Student: Which surface of the target does this binder cover?

Tutor: The target is a THAP4-like heme-binding beta-barrel domain-containing protein from Actinomycetaceae. The 90-residue minibinder lays its second and third helices across the target's N-terminal tail, the short helix after it and the neighbouring part of the barrel. Every structure and outcome here is a computed prediction, and none comes from an assay.

Student: The target sequence is: MIVIPQNLPSQVAPLTWLLGTWVGWGTQSSPDGSNLVTFEFDCQVVGEQVSTRLAVFNTDAVVEVDAQVGALEGIDLLPRSGVASEETAYWKVLKDTDGEDNYLQVTSASTDGIAGLWVGRVQGPRIRLLIDTVVHKEGAPAASLGERMLGLVNSDIFFNETLNTDKGDFVVSGRVARIKEAKPIETFEKE

The starting binder is: MKTLEELFTEAFSEAFEGNDELVEEFAEVVPQAAEVMENYLEQGWRIEDLLNIVQEALEQFAEEVGIDFDEVMPELMEAFREALEEYKAQ

Structure prediction before any mutation:
């Protein structure tokens, strides 16, 4: 059954491909090393904006996961051992009155004690954000630059985030697949 | 004057010529999809934004029928863009 969303506010139209609940796996890295993680990514409409929650989970699994492993298969390989971090964000679409591009303003807050304003663009199923303003708790890495990229490839979201900080570079990347909201469209049975 | 359902069916059939069974399966789902797209068009949605929804629906359909659309998806999406443009111009 194919599910097509109805009655969406037109202000969120460029972000409709994000909507739903997504799960998957990926890597995070820092100057101290890299590790595998899993994700929950929940995206829903709030008013005329999109609200997102990204949770990152640790795993104690001692495996190597081939980059070709799909989002759901990766979840099965990487049992969760706890929450590494969580971010909430609100995505606002600003339409260019004469342009072909949709601009984005995103405000975020994370359990790492970082809050930010991001600016960027959505073009089809591709998003690129750059950090505009960031505040951080005492002792947290002080980010001077940040980039987020998200893209829809074969029904999965692939994403990458880089933060360039006074304590080195932090990278999170991965893939997620839609769950529950990605049901097939209802088909009419033929007798 | 063609309905959006007819235009979508033509776009799909052209991309998958020779696969009558797949086209018949598509024809079973397109009436509902076309109605939803018509409603968004009436609300003034841009075709570019509707194509995100179209691509998601086609990817769901590909998964349901167990066929990989990756190589044909760009051509298929252009055909559906043209269908939406033709419908809107009528």
């Amino acid at each position: 059954m194919i599910v097509i969303p109805q009655n969406l506010p037109s202000q969120v139209a460029p972000l409709t491909w994000l909507l739903g609940t997504w799960v998957g796996w990926g890597t995070q890295s820092s100057p101290d090393g890299s590790n595998l993680v899993t994700f929950e990514f929940d995206c829903q409409v709030v008013g005329e904006q999109v609200s997102t929650r990204l949770a990152v989970f640790n795993t104690d699994a001692v495996v190597e996961v081939d980059a070709q492993v799909g989002a759901l298969e990766g979840i099965d390989l990487l049992p969760r051992s706890g929450v590494a971090s969580e971010e909430t964000a609100y995505w606002k679409v600003l339409k260019d009155t004469d342009g072909e591009d949709n601009y984005l303003q995103v405000t975020s807050a994370s359990t790492d004690g970082i809050a930010g304003l991001w600016v960027g663009r959505v073009q089809g199923p591709r998003i690129r954000l750059l950090i505009d303003t960031v505040v951080h708790k005492e002792g947290a890495p002080a980010a001077s630059l940040g980039e987020r990229m998200l893209g829809l490839v074969n029904s999965d979201i692939f994403f990458n985030e880089t933060l360039n900080t006074d304590k080195g570079d932090f990278v999170v990347s991965g893939r997620v697949a839609r769950i529950k909201e990605a049901k097939p469209i209802e088909t009419f049975e033929k007798e | 004057m063609k309905t959006l359902e007819e235009l979508f069916t033509e776009a799909f059939s052209e991309a998958f010529e020779g696969n009558d069974e797949l086209v018949e399966e598509f024809a079973e789902v397109v009436p509902q999809a076309a109605e939803v797209m018509e409603n968004y068009l009436e609300q003034g949605w841009r075709i570019e934004d509707l194509l995100n929804i179209v691509q998601e629906a086609l990817e769901q359909f590909a998964e349901e029928v167990g066929i990989d659309f990756d190589e044909v998806m760009p051509e298929l999406m252009e055909a559906f863009r043209e269908a939406l443009e033709e419908y809107k111009a009528q």

The first mutant changes aspartate 49 to asparagine and glutamate 59 to asparagine, both in binder helix 3. Asp49 rests on target Ala13, and Glu59 hydrogen-bonds to target Ser155. Would this hurt the binder's grip?

Tutor: No, it is predicted to improve it, so this becomes the baseline, the best design so far, on which the next mutant is built and judged. Asn49 reaches target Pro14 as well as Ala13, Asn59 keeps the hydrogen bond, and binder Arg46 gains a salt bridge to target Glu100. Shedding negative charge may help, though neither change is tested alone.

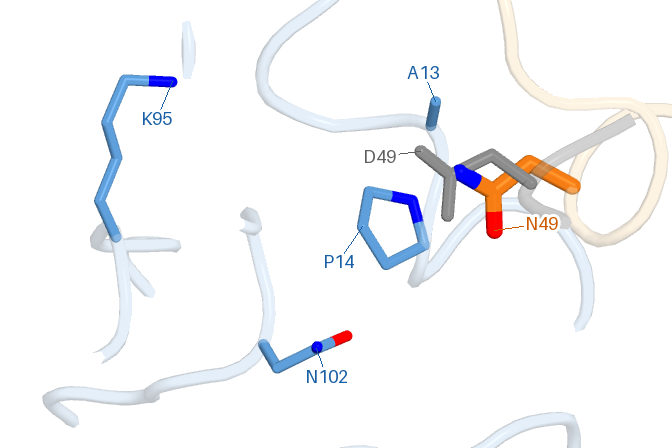
Aspartate 49 to asparagine near target Ala13 and Pro14, with the old side chain gray, the new one orange and the target blue. Dashes in these pictures mark polar contacts in a single prediction; the text goes by what most predictions agree on, which may be fewer bonds.

Student: In helix 2, Gln32 grazes target Gln6, and Gln43 grazes Leu8 and Ser10. Is glutamine 32 to histidine with glutamine 43 to lysine worth synthesizing for tighter binding?

Tutor: Yes, the prediction is better, and both join the baseline. His32 lies against target Lys190, while Lys43 stays at the fringe. Either the new ring contact or the added charge could be responsible.

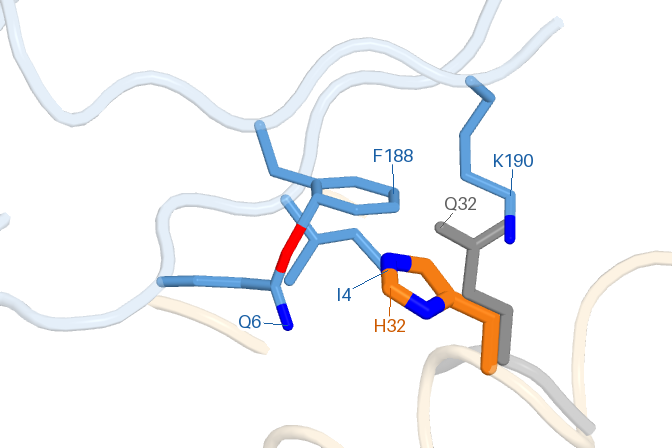
Glutamine 32 to histidine, with target Ile4, Gln6 and Lys190.

Student: Choose a label for alanine 33 to aspartate, lysine 43 to glutamate and glutamate 63 to alanine: beneficial, detrimental or neutral. Ala33 only brushes target Ile4, Lys43 the stretch around Leu8, and Glu63 Lys180.

Tutor: Strongly detrimental in the prediction. No reliable bound arrangement emerges, so contacts cannot explain it. A carboxylate beside the target's greasy Ile4 is one suspect.

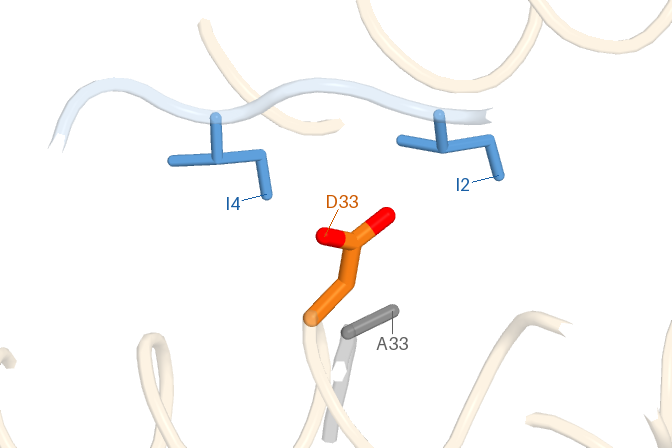
Alanine 33 to aspartate beside target Ile2 and Ile4.

Student: Binder Tyr40 hydrogen-bonds to the target backbone at Pro5, Asn7 and Leu8, and Phe61 sits on Ile2. Would swapping tyrosine 40 to isoleucine and phenylalanine 61 to methionine be an upgrade?

Tutor: No, a large predicted downgrade, with no trustworthy complex. Isoleucine's side chain cannot make those hydrogen bonds, a plausible cause, although Met61 may share the blame.

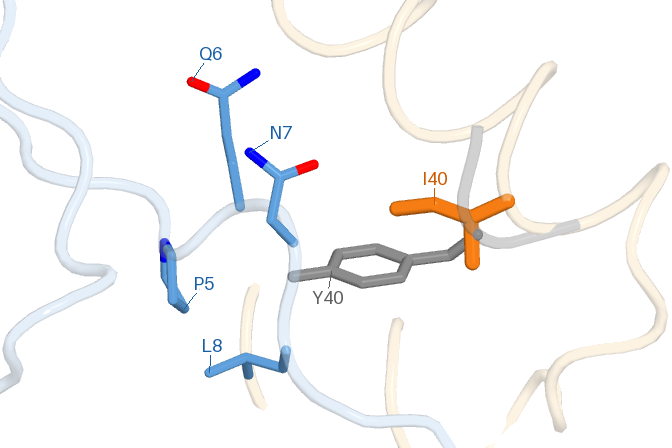
Tyrosine 40 to isoleucine, laid onto the baseline pose beside target Pro5 through Leu8.

Student: What's the likely effect of tryptophan 45 to histidine with alanine 57 to tyrosine? Trp45, in the loop between helices 2 and 3, nestles among target Leu8, Ser10, Ala13 and Thr16, and Ala57 touches Ile4.

Tutor: A large loss in predicted binding. His45 retains only Ser10, while Tyr57 contacts target Ile2 and Ile4. The smaller ring probably underfills tryptophan's site, and the tyrosine may crowd the tail.

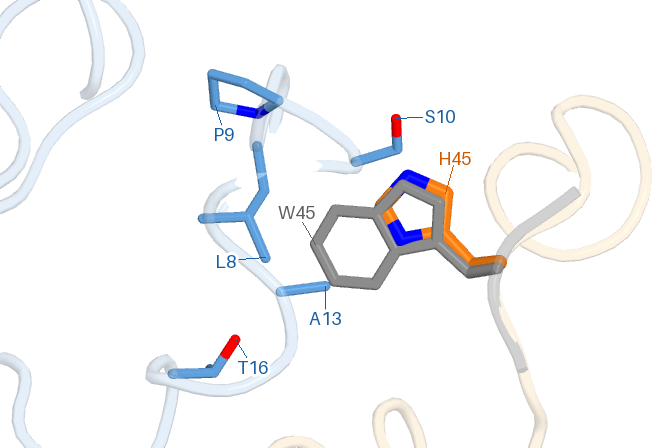
Tryptophan 45 to histidine among target Leu8, Ser10, Ala13 and Thr16.

Student: Next come histidine 32 to tyrosine, glutamate 56 to glutamine and glutamate 64 to threonine. His32 touches target Lys190, Glu56 forms a salt bridge with Arg178, and Glu64 bonds to the Met1 backbone. Is this bad news?

Tutor: No, the prediction is neither good nor bad, and the baseline stays. Tyr32 bonds to the target's Ile4 backbone, Gln56 trades the salt bridge for a hydrogen bond to Glu181, and Thr64 hardly reaches Met1. Gains and losses may cancel.

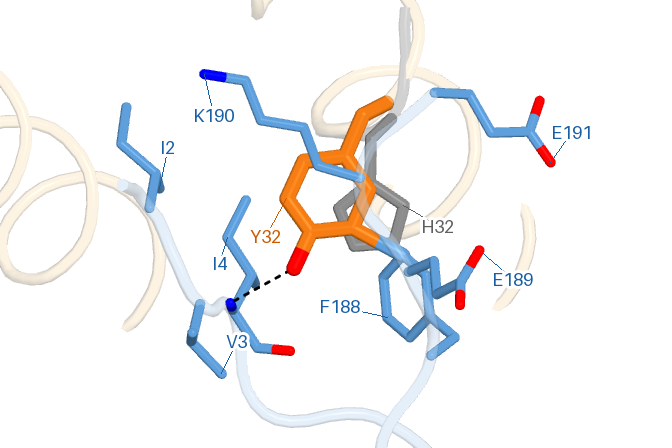
Histidine 32 to tyrosine, with target Ile4 and Lys190.

Student: Would glutamate 56 to threonine and glutamate 64 to tyrosine, at those same contacts with target Arg178 and Met1, hurt the grip?

Tutor: No, predicted binding holds steady, and neither is kept. Both new side chains merely skim the target, suggesting that the two glutamates' contacts contribute little to this baseline.

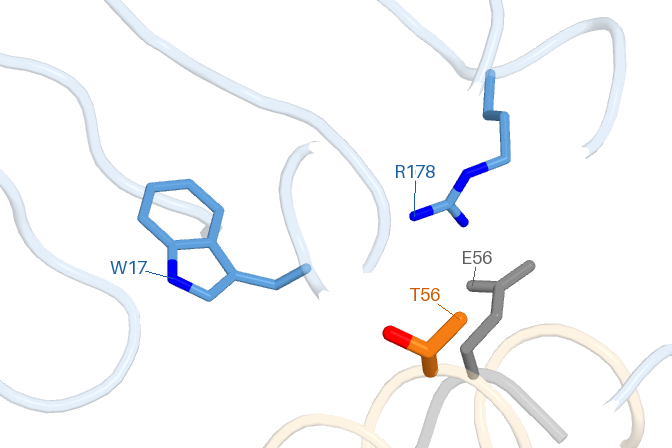
Glutamate 56 to threonine near target Trp17 and Arg178.

Student: Val29 in binder helix 2 leans on target Ile2, and Glu63 scarcely meets Lys180. Is valine 29 to leucine with glutamate 63 to lysine worth making?

Tutor: Yes, binding is expected to improve, and both are carried forward. Leu29 still meets Ile2, while Lys63 has no lasting partner. Leucine may fit more snugly, or the charge reversal may help, but the contacts don't settle it.

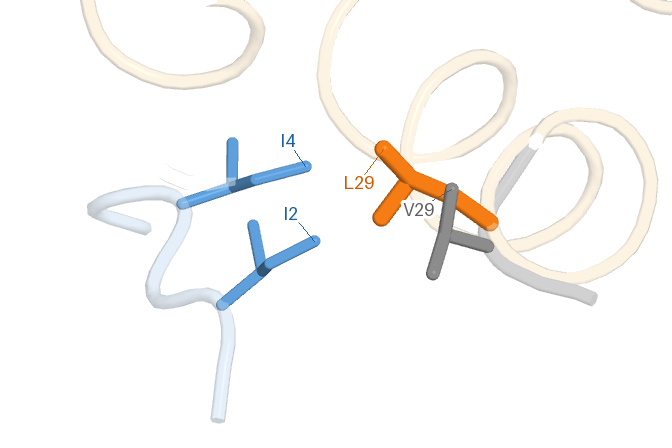
Valine 29 to leucine beside target Ile2 and Ile4.

Student: Which label fits phenylalanine 16 to leucine with phenylalanine 61 to glutamine? Phe16, in helix 1, has no consistent target contact, and Phe61 covers target Ile2.

Tutor: Detrimental, by a wide predicted margin, and no dependable pose remains. Removing two aromatic rings might disturb the binder's own packing, but neither change can be singled out.

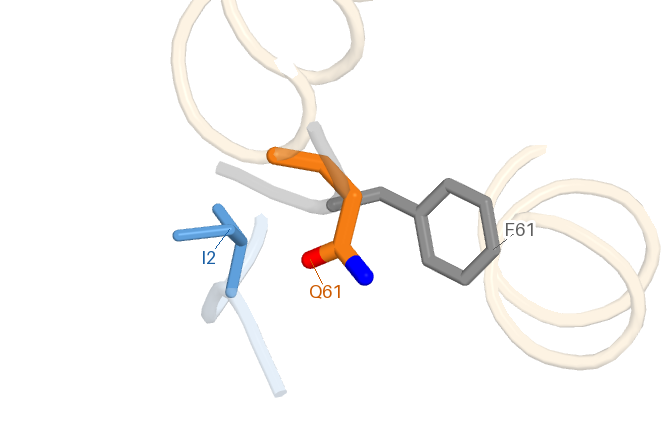
Phenylalanine 61 to glutamine beside target Ile2.

Student: Suppose helix 3 takes asparagine 52 to isoleucine, isoleucine 53 to methionine and phenylalanine 61 to glutamine. The old residues touch target Trp17, Pro5 and Ile2, respectively. Would that be an upgrade?

Tutor: Yes, a predicted upgrade, and all three enter the baseline. Ile52 spreads over target Trp17, Gly124 and Pro125, Met53 meets Thr16, and Gln61 hydrogen-bonds to the Ile2 backbone. Binder Glu28, Leu29 and His32 gather around target Met1, while Glu56 loses its bridge to Arg178. Fuller coverage of nonpolar surface probably helps. Gln61 also appears in the previous mutant, so its company evidently matters.

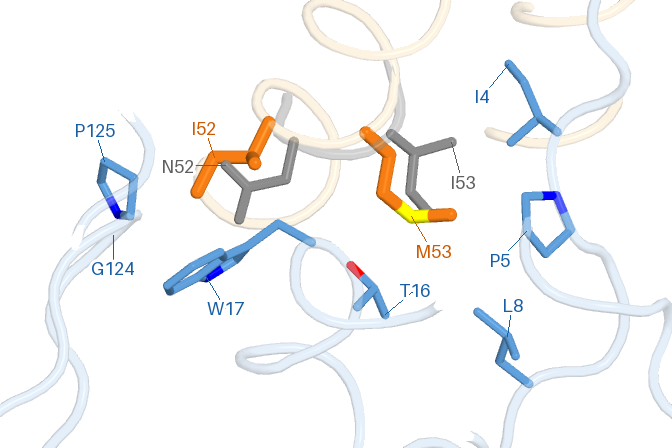
Asparagine 52 to isoleucine and isoleucine 53 to methionine, with target Pro5, Thr16, Trp17 and Pro125.

Student: What's the likely effect of asparagine 49 to aspartate, glutamate 56 to asparagine and glutamine 61 to aspartate? Asn49 touches target Ala13 and Pro14, Glu56 now meets Leu152 and Ser155, and Gln61 holds the Ile2 backbone.

Tutor: A steep loss is predicted. Asp49 loses Pro14, Asn56 shifts to target Trp17, and Asp61 bonds to the Val3 backbone instead. Helix 2 also gives up contacts with target Met1, so the tail may be less well seated.

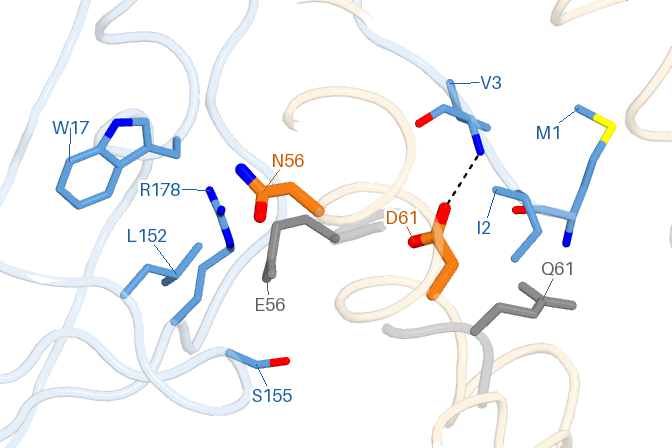
Glutamate 56 to asparagine and glutamine 61 to aspartate, with target Ile2, Val3, Trp17 and Ser155.

Student: Is it bad news to combine valine 36 to leucine, asparagine 49 to aspartate and methionine 53 to leucine? Val36 lies on target Ile4 and Gln6, Asn49 on Ala13 and Pro14, and Met53 on Thr16.

Tutor: Yes, modelled binding weakens. Both leucines keep their predecessors' partners, but Asp49 again misses Pro14, and binder Glu28 and His32 release target Met1. That fits a preference for asparagine at 49 without isolating it.

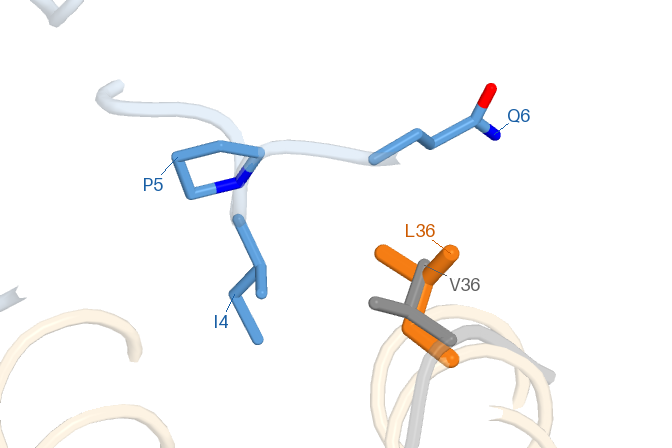
Valine 36 to leucine beside target Ile4, Pro5 and Gln6.

Student: Binder Glu28 rests against target Met1, and loop residue Arg46 pairs with target Glu100. Would glutamate 28 to aspartate and arginine 46 to lysine hurt the grip?

Tutor: No, it is expected to stay about the same, and the baseline stands. Lys46 preserves the salt bridge, so either positive side chain seems to serve. Asp28 nearly loses Met1, and binder Asn49 slips off Pro14, so that contact appears dispensable here.

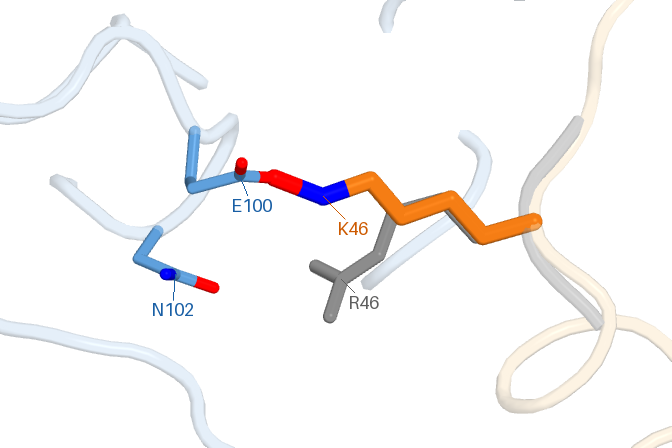
Arginine 46 to lysine near target Glu100 and Asn102.

Student: Is a mutant with valine 36 to leucine, tryptophan 45 to serine and asparagine 59 to aspartate worth synthesizing? Val36 touches target Ile4 and Gln6, Trp45 fills the site between Leu8 and Thr16, and Asn59 bonds to Ser155.

Tutor: No, it is predicted to bind far worse, with no credible docked structure. Serine cannot replace a large ring. Both mutants lacking Trp45 fare very badly, which suggests an anchor, though each carries other changes.

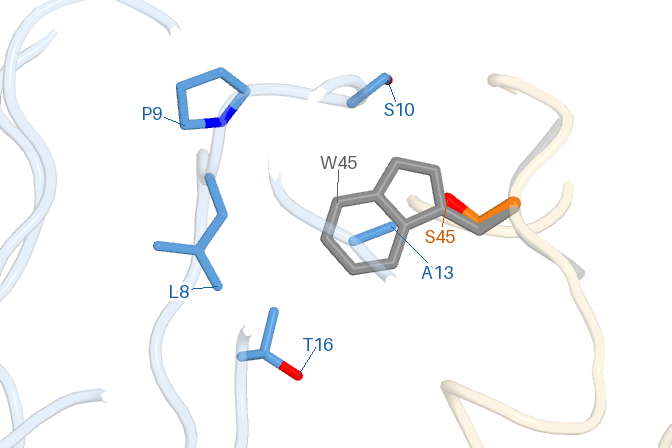
Tryptophan 45 to serine, laid onto the baseline pose among target Leu8, Ser10, Ala13 and Thr16.

Student: Choose a label for asparagine 49 to glutamine with isoleucine 52 to alanine. Asn49 meets target Ala13 and Pro14, and Ile52 covers Trp17, Gly124 and Pro125.

Tutor: Severely detrimental, as computed. Gln49 keeps only Ala13, and Ala52 makes no stable contact. Uncovering the Trp17 patch is the likeliest cost, and new hydrogen bonds from binder Lys43 and Lys63 apparently cannot repay it.

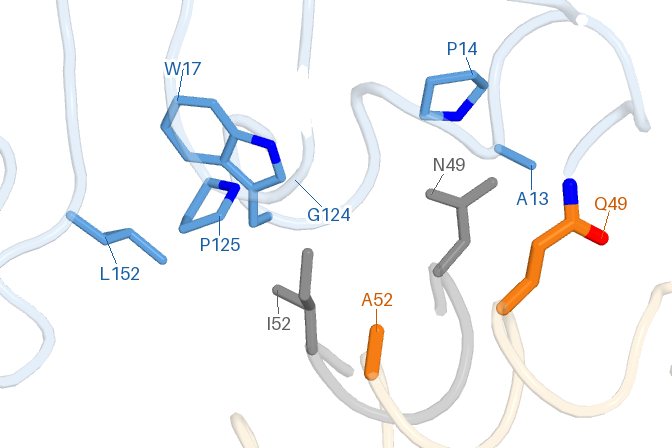
Asparagine 49 to glutamine and isoleucine 52 to alanine, with target Ala13, Pro14, Trp17 and Pro125.

Student: Would leucine 29 to glutamate, arginine 46 to tyrosine and isoleucine 52 to valine be an upgrade? Leu29 touches target Met1 and Ile2, Arg46 pairs with Glu100, and Ile52 covers the Trp17 patch.

Tutor: No, a predicted downgrade. Val52 keeps the same partners, but Glu29 loses Met1, and Tyr46 exchanges the salt bridge for packing on Glu100 and a bond to the target's Gly99 backbone. Charge beside the nonpolar tail, or the missing bridge, may matter more than the smaller valine.

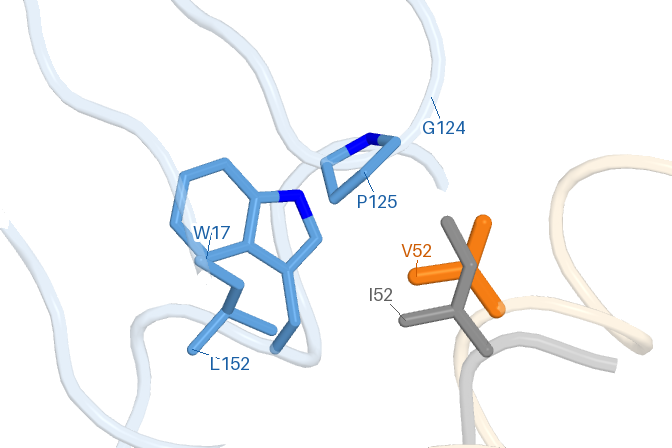
Isoleucine 52 to valine against target Trp17, Gly124 and Pro125.

Student: Binder His32 now lies along target Met1, Val3 and Ile4, bonding to the Ile4 backbone, and Glu56 meets Leu152 and Ser155. What's the likely effect of histidine 32 to glutamine with glutamate 56 to aspartate?

Tutor: A large drop in computed binding. Asp56 bonds to Ser155 and bridges to target Arg178, but Gln32 hardly touches the tail, and binder Gln61 loses its backbone bond. A looser tail seems to outweigh the new polar contacts.

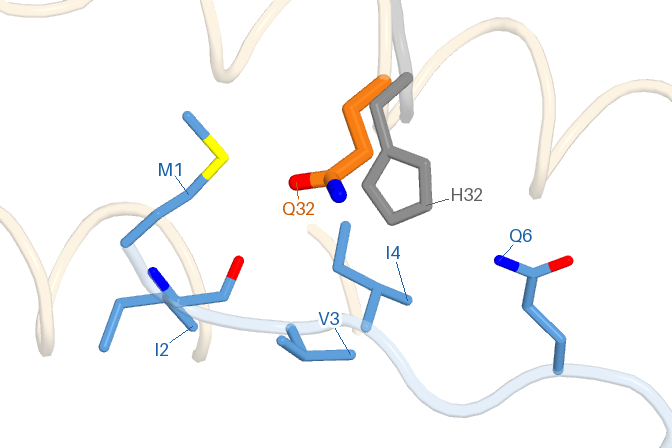
Histidine 32 to glutamine along target Met1 through Ile4.

Student: Is histidine 32 to glutamine bad news alongside valine 65 to leucine? His32 holds the tail as before, and Val65, in helix 3, has no regular target partner.

Tutor: Yes, predicted binding falls, though less sharply. Gln32 only brushes target Ile2, Leu65 stays off the interface, and binder Gln61 again loses its bond. The shared pattern points to His32, although neither mutant changes it alone.

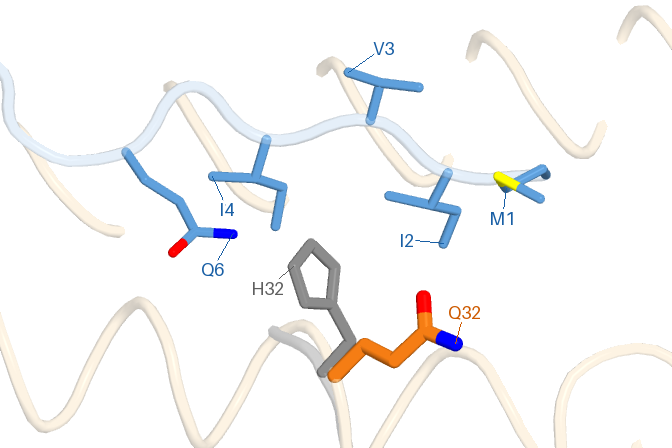
Histidine 32 to glutamine, with target Met1, Ile2, Ile4 and Gln6.

Student: Which design comes out best overall?

Tutor: The current baseline, predicted to bind far better than the start, with a confidently modelled interface. It carries Leu29, His32, Lys43, Asn49, Ile52, Met53, Asn59, Gln61 and Lys63.

Its sequence is: MKTLEELFTEAFSEAFEGNDELVEEFAELVPHAAEVMENYLEKGWRIENLLIMVQEALNQQAKEVGIDFDEVMPELMEAFREALEEYKAQ

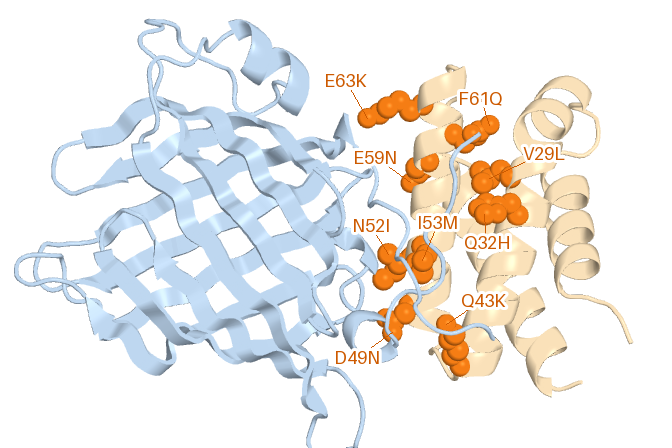
The whole final complex, with the target pale blue, the binder pale orange and side chains that differ from the start as orange spheres.

Student: So what does this target want from a binder?

Tutor: The predictions favor holding the target's tail by both its side chains and its backbone. Binder Leu29, Val36 and Ala57 supply nonpolar packing, while His32, Tyr40 and Gln61 supply hydrogen bonds. On the target's short helix, they favor a large aromatic at binder position 45 and a branched hydrophobic side chain at 52, over target Trp17. Around these, they lean toward asparagines at 49 and 59, methionine at 53, and a positive residue at 46 facing target Glu100. A salt bridge to target Arg178 looks optional.

Because the changes come in groups, these preferences are inferences. The predictions argue against shrinking binder Trp45, cutting Ile52 down to alanine, removing the hydrogen bonds to the tail's backbone, or placing acidic side chains beside the tail at 29, 33 or 61.